Side-chain replacements in a nanobody against a Pseudomonas DUF6957 protein

The target is a DUF6957 domain-containing protein from Pseudomonas, and the sequence used here may be one domain of it.

Target sequence: MVNELLEHVFYGPGHMLPGSGLDDELLLAAAREEFNGQQYRVVREWLILDVMVSEDFERLVSARGLQPAILFSQRVIFDSTGIKQGGVLLSGFMRHFEDCFFKAEEMVYVLGGRGARKHISMPALKELSKACKAVRQLPI

The binder is a nanobody (VHH) of 116 residues, which starts as: QLQLVESGGGLVQAGGSLRLSCTASGSNLDMGWFRQGPGKEREFVAVISRFGRLTYYVDSVKGRFTISRDNAKNTLYLQMNSLKSEDTAVYYCAAGTFSSMQFKYWGKGTRVTVSS

Predicted structure:
């Protein structure tokens, strides 16, 4: 595994963002009320990664109503589908981000606690995807 | 555009009760009450989710205050019982998102004074 690429992602500069300041119990209750009947996950220890992509790739993503940004999380505290995942996940591309809700192509991610927003290169993203084994959530 | 108008404030003796109302025009959002006492910063009091199923209160009002809403009338309520002098404040109605506690819309406030 090429640690230098991932090192820049995890330890490089970024913008800190608030998430929900609610504790786990209240956050889970609030998320259930908001998204009852929808598919969603509640996560902590998260990053929003703006992917540095080619013009052709950006055009493909934009044609689907999406933006080339993804969510990475190291701690999933709830998954409405009931399927347990490892503690690490990588979302599909962002449809919309507002408040503490990262709306990806496949579902909504409720963001607990502080996180950050950073840029990621395509090579670094490919390495991260291999580490997360979540390649099928990317449109490439 | 959402407009929020509070009413029901006034002067009340300690130990008494008062019911605040807030009429909303517009979208169905999560709603809450905040207050600002003399010389203090605005503080959270209570919040209720848009369908009314989830409520949350600051510890100092638990058991004394009850937040509720009537979505057919687009009205938020705060029932305040066993009032104390420290409850003296301007009370503000707010609307936004419970999960993030981000409230974008605010009323002008209604004054509550609790006398000894």
């Amino acid at each position: 595994m090429v640690n230098e690429l991932l090192e820049h992602v995890f330890y490089g500069p970024g913008h800190m963002l608030p998430g929900s300041g609610l504790d786990d119990e209240l956050l889970l209750a609030a998320a259930r009320e908001e998204f009852n009947g929808q598919q969603y996950r509640v996560v902590r220890e998260w990053l929003i990664l703006d992917v540095m992509v080619s013009e052709d790739f950006e055009r493909l993503v934009s044609a689907r109503g999406l933006q080339p940004a993804i969510l990475f999380s190291q701690r999933v505290i709830f998954d409405s589908t009931g399927i347990k995942q490892g503690g690490v996940l990588l979302s599909g591309f962002m449809r919309h981000f507002e408040d503490c809700f990262f709306k990806a192509e496949e579902m909504v991610y409720v963001l607990g606690g502080r996180g950050a927003r950073k840029h990621i290169s395509m090579p670094a993203l490919k390495e991260l995807s291999k580490a997360c084994k979540a390649v099928r959530q990317l449109p490439i | 555009q959402l407009q929020l108008v509070e009413s029901g404030g006034g002067l009340v003796q300690a130990g008494g009760s008062l019911r605040l109302s807030c009429t909303a025009s517009g979208s169905n959002l999560d709603m809450g009450w905040f207050r600002q006492g003399p010389g203090k910063e605005r503080e959270f009091v209570a919040v209720i989710s848009r369908f009314g199923r989830l409520t949350y209160y600051v510890d100092s009002v638990k058991g004394r205050f009850t937040i509720s809403r009537d979505n057919a009338k687009n009205t938020l309520y705060l029932q305040m019982n066993s009032l104390k002098s420290e409850d003296t404040a301007v009370y503000y109605c707010a609307a936004g998102t419970f999960s993030s506690m981000q409230f974008k819309y605010w009323g002008k406030g209604t004054r509550v004074t609790v006398s000894s």

The site on the target includes a helical stretch where nonpolar L26, L27, A29, A30 and A31 lead into acidic E33 and E34. Strands contribute S20, F101 and V110, and loops add G21, L22, D99 and C100. Numbering runs sequentially along each chain, with no antibody scheme. All structures and outcomes here are computed, so the rankings reflect predicted interface quality rather than measured affinity.

In the starting model, binder S49 and R53 meet target E33, and binder R50 forms a salt bridge with target E34. Binder L54, Y56 and F98 rest against the nonpolar part of the helix, while binder T97, S99 and S100 lie along target residues 99 to 101.

The first design, S49Y/F98V, scores below the start. Beforehand, binder S49 hydrogen-bonds to target E33, and binder F98 lies against target L22 and L26. The variant cannot be placed reliably on the target, so its contacts are unknown. Tyrosine may be too bulky for the serine's place, or valine too short to stand in for the ring, but the effects cannot be separated. Neither replacement is kept.

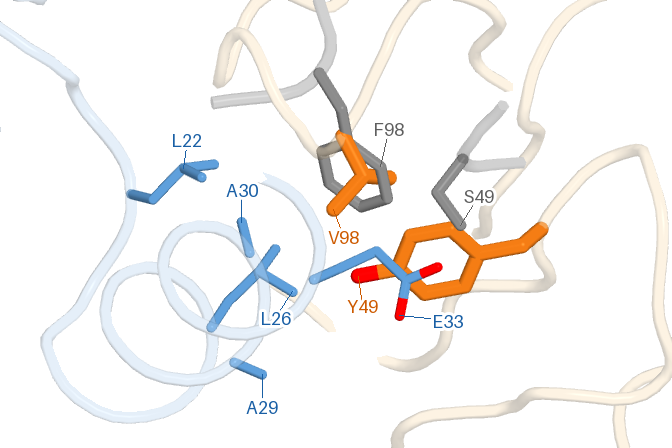
S49Y/F98V, with old side chains in gray, new ones in orange, and target L22, L26, A29, A30 and E33 in blue. The close-ups each come from a single predicted structure, whose polar contacts are dashed; the description keeps to bonds found in a majority of the models.

S99I scores far above the start and becomes the best design so far. Like the serine, the isoleucine touches target F101 and makes a backbone hydrogen bond to target S20, but it also reaches target A30 and C100. Elsewhere, binder F51 comes against target E33, and binder T97 loses its hydrogen bond to target D99. The likely benefit is that a branched hydrocarbon fills a nonpolar space between helix and strand that serine leaves largely empty.

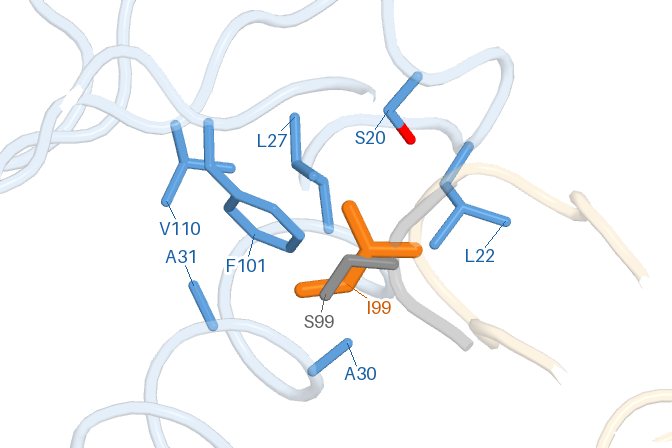
S99I among target S20, L27, A30, A31, F101 and V110.

F98M is favored by the calculation over the best design so far, and joins S99I. Phenylalanine contacts target L22, L26 and A30, whereas methionine retains only A30. Binder R50 now settles against target E33 and E34 and gains a backbone hydrogen bond to E33, although binder R53 loses a salt bridge to that glutamate and binder Y56 leaves target L26. Perhaps the flexible methionine lets the neighboring loop seat better, at the price of some direct packing.

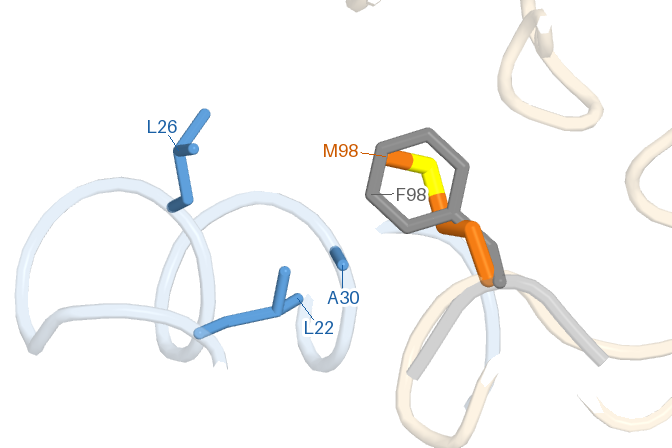
F98M beside target L22, L26 and A30.

With L54R, the design scores far below the best so far, and the replacement is dropped. The leucine covers target A29 and A30, while the arginine variant yields no dependable model of the complex. An acidic helix might seem to welcome a positive charge, but this position faces alanines, which probably offer a long, charged side chain neither room nor a partner.

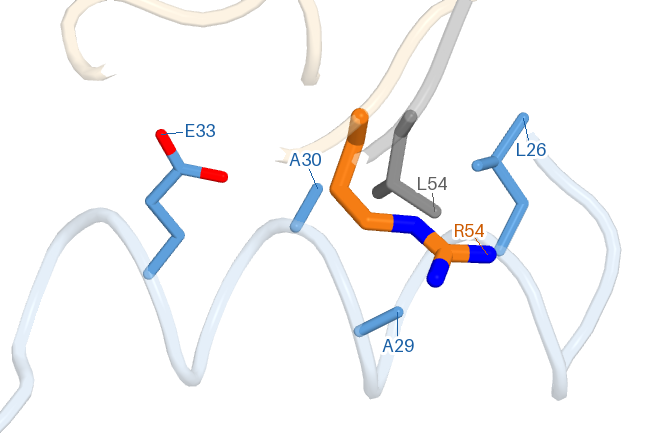
L54R with target L26, A29, A30 and E33.

The calculation favors F51L/L54V, and both replacements are carried forward. Binder L51 preserves the phenylalanine's packing and backbone hydrogen bond with target E33 but gives up target N36. Binder V54 stays on target A29 and lets go of A30. Binder R53 also gains a backbone hydrogen bond to target E33, and binder S100 meets target D99. Smaller nonpolar side chains may let the loop close around the glutamate, though neither replacement can be credited alone.

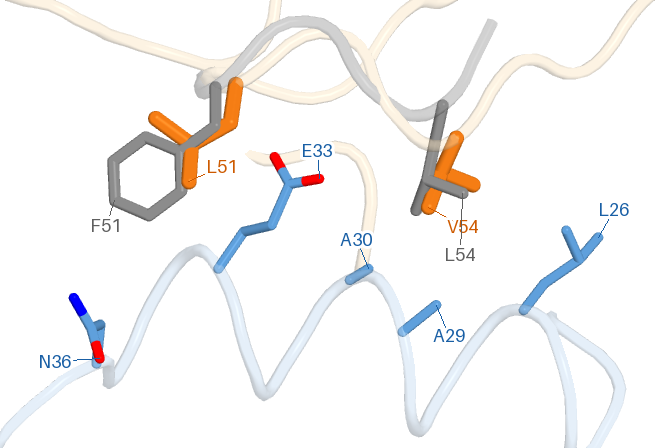
F51L/L54V near target L26, A29, A30, E33 and N36.

D30E in the binder scores below the best design so far, so the aspartate stays. Either acid sits near the like charge of target E34. With glutamate, binder R50 loses its packing against target E33 and E34, and binder R53 loses its backbone hydrogen bond to E33. The longer side chain seems to disturb these neighbors without relieving the repulsion.

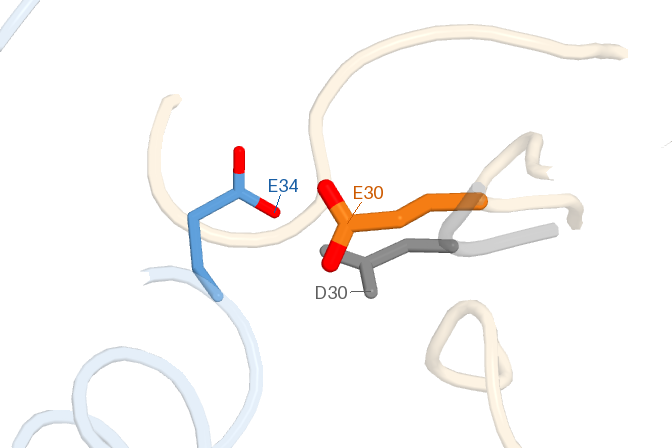
Binder D30E next to target E34.

R50Y/S100L is strongly disfavored and is set aside. Binder R50 lies against both target glutamates, with a backbone hydrogen bond to E33 and a salt bridge to E34, while binder S100 touches target D99 and C100. The variant's placement is too uncertain to describe. Tyrosine cannot supply the salt bridge, which is a plausible cost, but the leucine may contribute too.

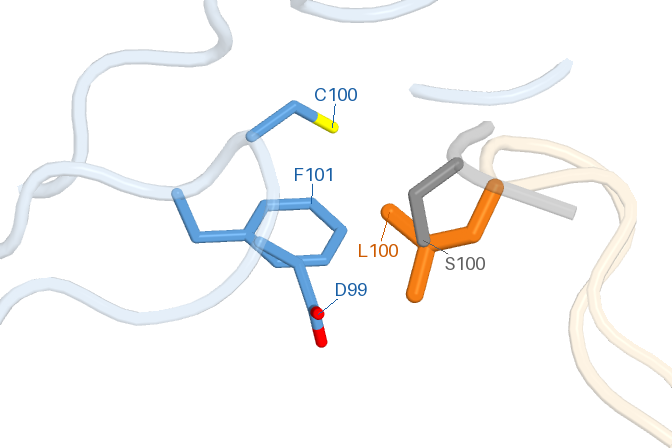
S100L with target D99, C100 and F101.

The design with T97R/I99N scores far below the best so far, and neither replacement is retained. By this stage, binder I99 nestles among target L27, A30, A31, E34, F101 and V110. Asparagine keeps the bond to target S20 and adds hydrogen bonds to the backbone of target A30 and A31, yet its packing shrinks to A30 and F101. Binder R97 still touches target F101 but lacks the threonine's hydrogen bond to target E34, and binder R50 loses its salt bridge and packing. The new polar bonds apparently cannot repay these combined losses.

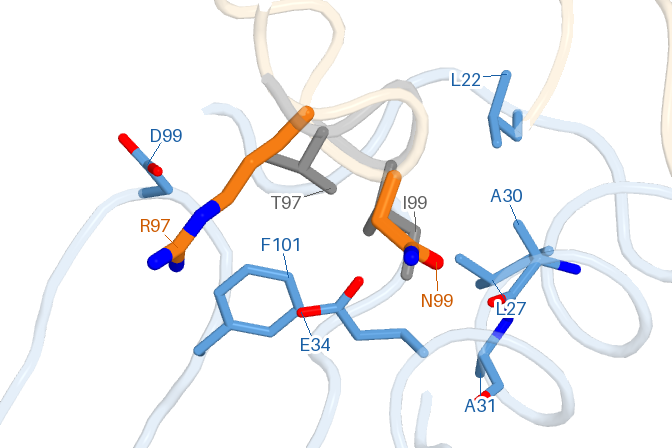
T97R/I99N among target L27, A30, A31, E34, D99 and F101.

T97N scores above the best design so far and is adopted. Asparagine, like threonine, hydrogen-bonds to target E34 and rests on target F101. Binder R50 and I99 lose packing against target E33 and E34 respectively, and binder K104 loses its salt bridge with target E98. These contacts do not explain the improvement.

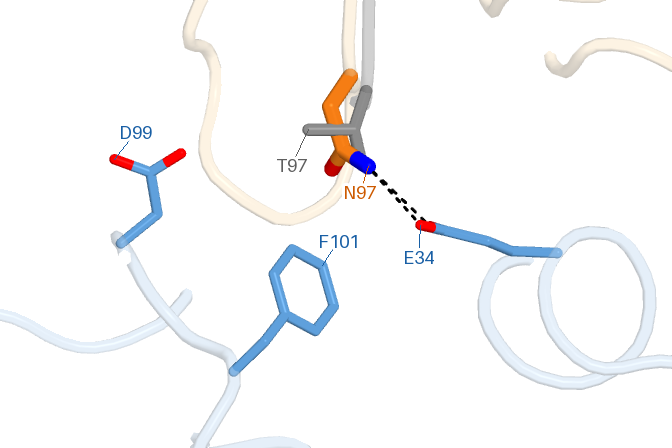
T97N beside target E34, D99 and F101.

The calculation strongly disfavors I99A/Q102P, which is discarded. Binder I99 occupies the nonpolar pocket and binder Q102 touches target D99, but no trustworthy arrangement emerges once they are replaced. Alanine would leave much of the pocket empty, and proline could bend the loop. Either or both may be responsible.

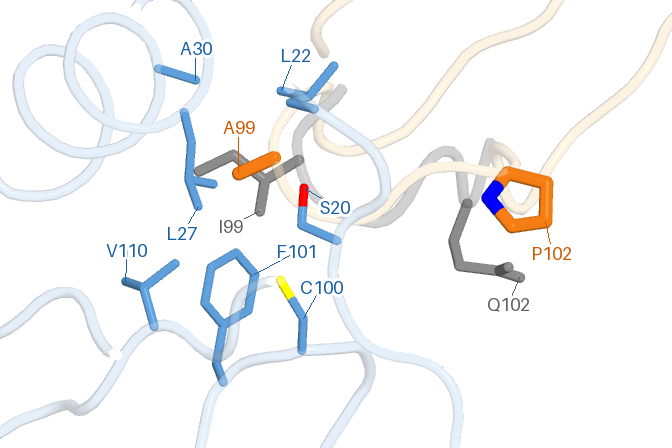
I99A/Q102P with target S20, L27, A30, C100, F101 and V110.

S100D scores below the best design so far, and the serine remains. Both residues touch target D99. The aspartate also reaches target C100, and binder R50 regains packing on target E33. However, the replacement sets a negative charge beside target D99, and repulsion probably outweighs the added contact.

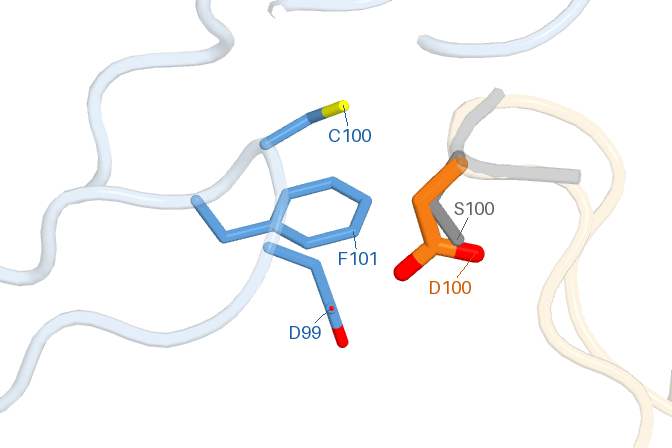
S100D near target D99, C100 and F101.

M98V/S100L is disfavored by a wide margin and is not kept. Where methionine rests on target A30, valine only grazes target L22 and A30. The leucine extends from target D99 onto C100 and F101, while binder N97 loses its contact with F101 and binder D30 approaches the like charge of target E33. The valine may be too short, or the leucine may crowd its neighbor. Each has appeared in another disfavored pair, but neither pair isolates its effect.

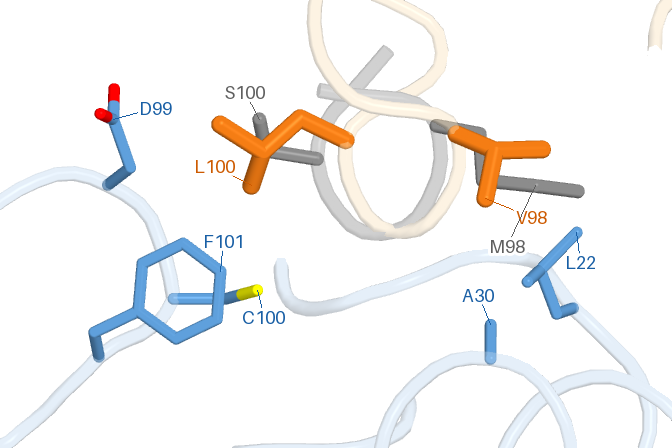
M98V/S100L with target L22, A30, D99, C100 and F101.

With S49D, the design scores far below the best so far, so serine is retained. Its hydrogen bond to target E33 gives way to one carboxylate pressed against another. Binder R50 and L51 both lose their backbone hydrogen bonds to that glutamate, and L51 loses its packing there, although binder R53 gains some. Charge repulsion appears to unravel much of the loop's hold on target E33.

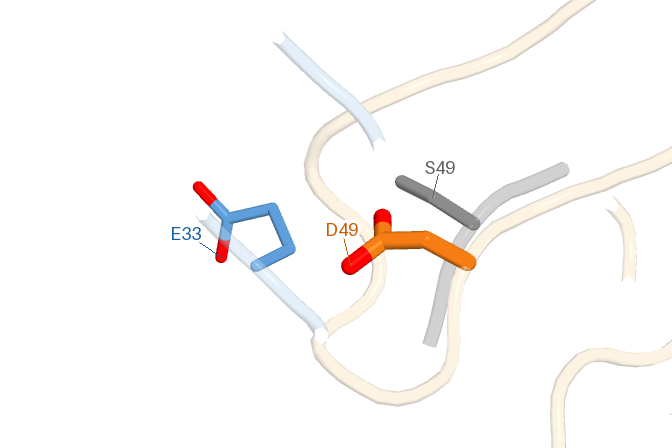
S49D next to target E33.

N97Y is disfavored by the calculation, leaving asparagine in place. Tyrosine leans on target E34 without the asparagine's hydrogen bond and no longer touches target F101. The salt bridge between binder K104 and target E98 returns, but evidently does not compensate. A compact polar side chain seems to fit here better than a large ring.

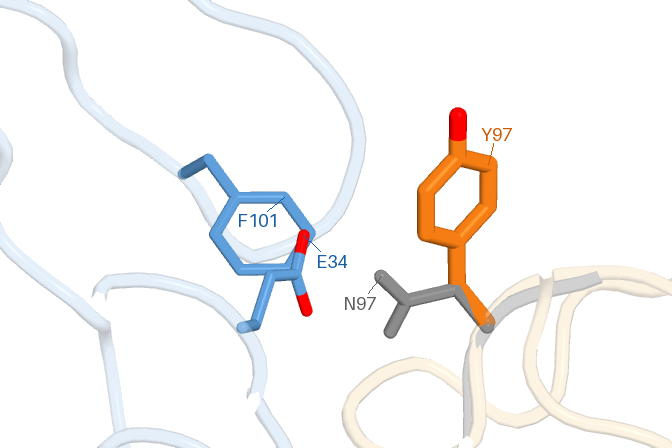
N97Y beside target E34 and F101.

I99W scores far below the best design so far and is not adopted. Tryptophan keeps all the isoleucine's partners, adds target E34 and C100, and makes a backbone-to-backbone hydrogen bond with target G21. Meanwhile, binder R50 loses its backbone hydrogen bond to target E33 and its packing on E34. The large ring may wedge the binder out of position, a reminder that more contact need not mean a better fit.

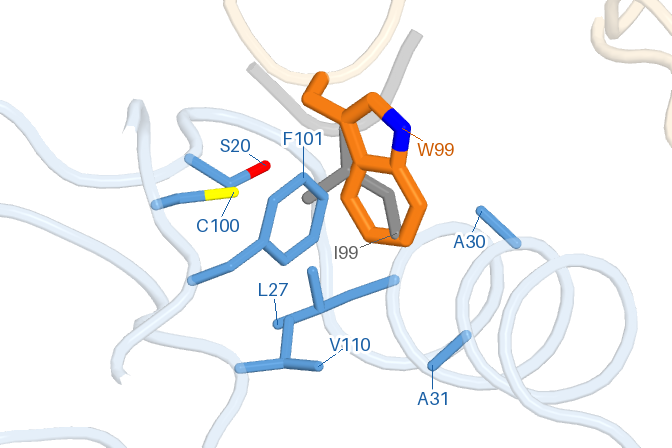
I99W among target S20, L27, A30, A31, C100, F101 and V110.

The best design overall carries F51L/L54V/T97N/F98M/S99I. It scores far above the start, and its interface is predicted with confidence.

Final sequence: QLQLVESGGGLVQAGGSLRLSCTASGSNLDMGWFRQGPGKEREFVAVISRLGRVTYYVDSVKGRFTISRDNAKNTLYLQMNSLKSEDTAVYYCAAGNMISMQFKYWGKGTRVTVSS

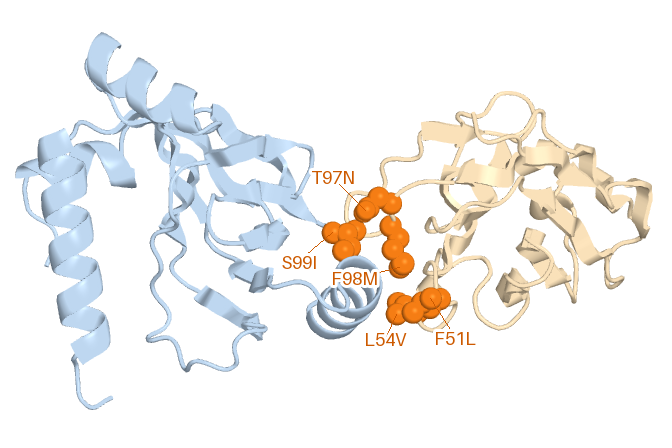
The whole final complex, with the target in pale blue, the binder in pale orange and the side chains that differ from the start as orange spheres.

Against this target, the predictions favor a nonpolar anchor combined with a polar grip on the acidic end of the helix. The anchor is binder position 99, where a medium-sized aliphatic side chain fits among target L27, A30, A31, F101 and V110 while the backbone bonds to target S20. Isoleucine is far preferred to serine or tryptophan. The grip comes from the small hydroxyl side chain of binder S49 and the backbone of binder R50, L51 and R53, all directed at target E33. Target E34 is met by the positive charge of binder R50 and the compact amide of binder N97.

Around these, the calculation favors flexible methionine at binder position 98 and, as a pair, modest nonpolar residues at 51 and 54. It argues against acids at binder positions 49 and 100, a longer acid at 30, arginine at 54, and large aromatic rings at 97 or 99. Added contact is not expected to strengthen binding if it brings like charges together or loosens the hydrogen bonds around target E33 and E34.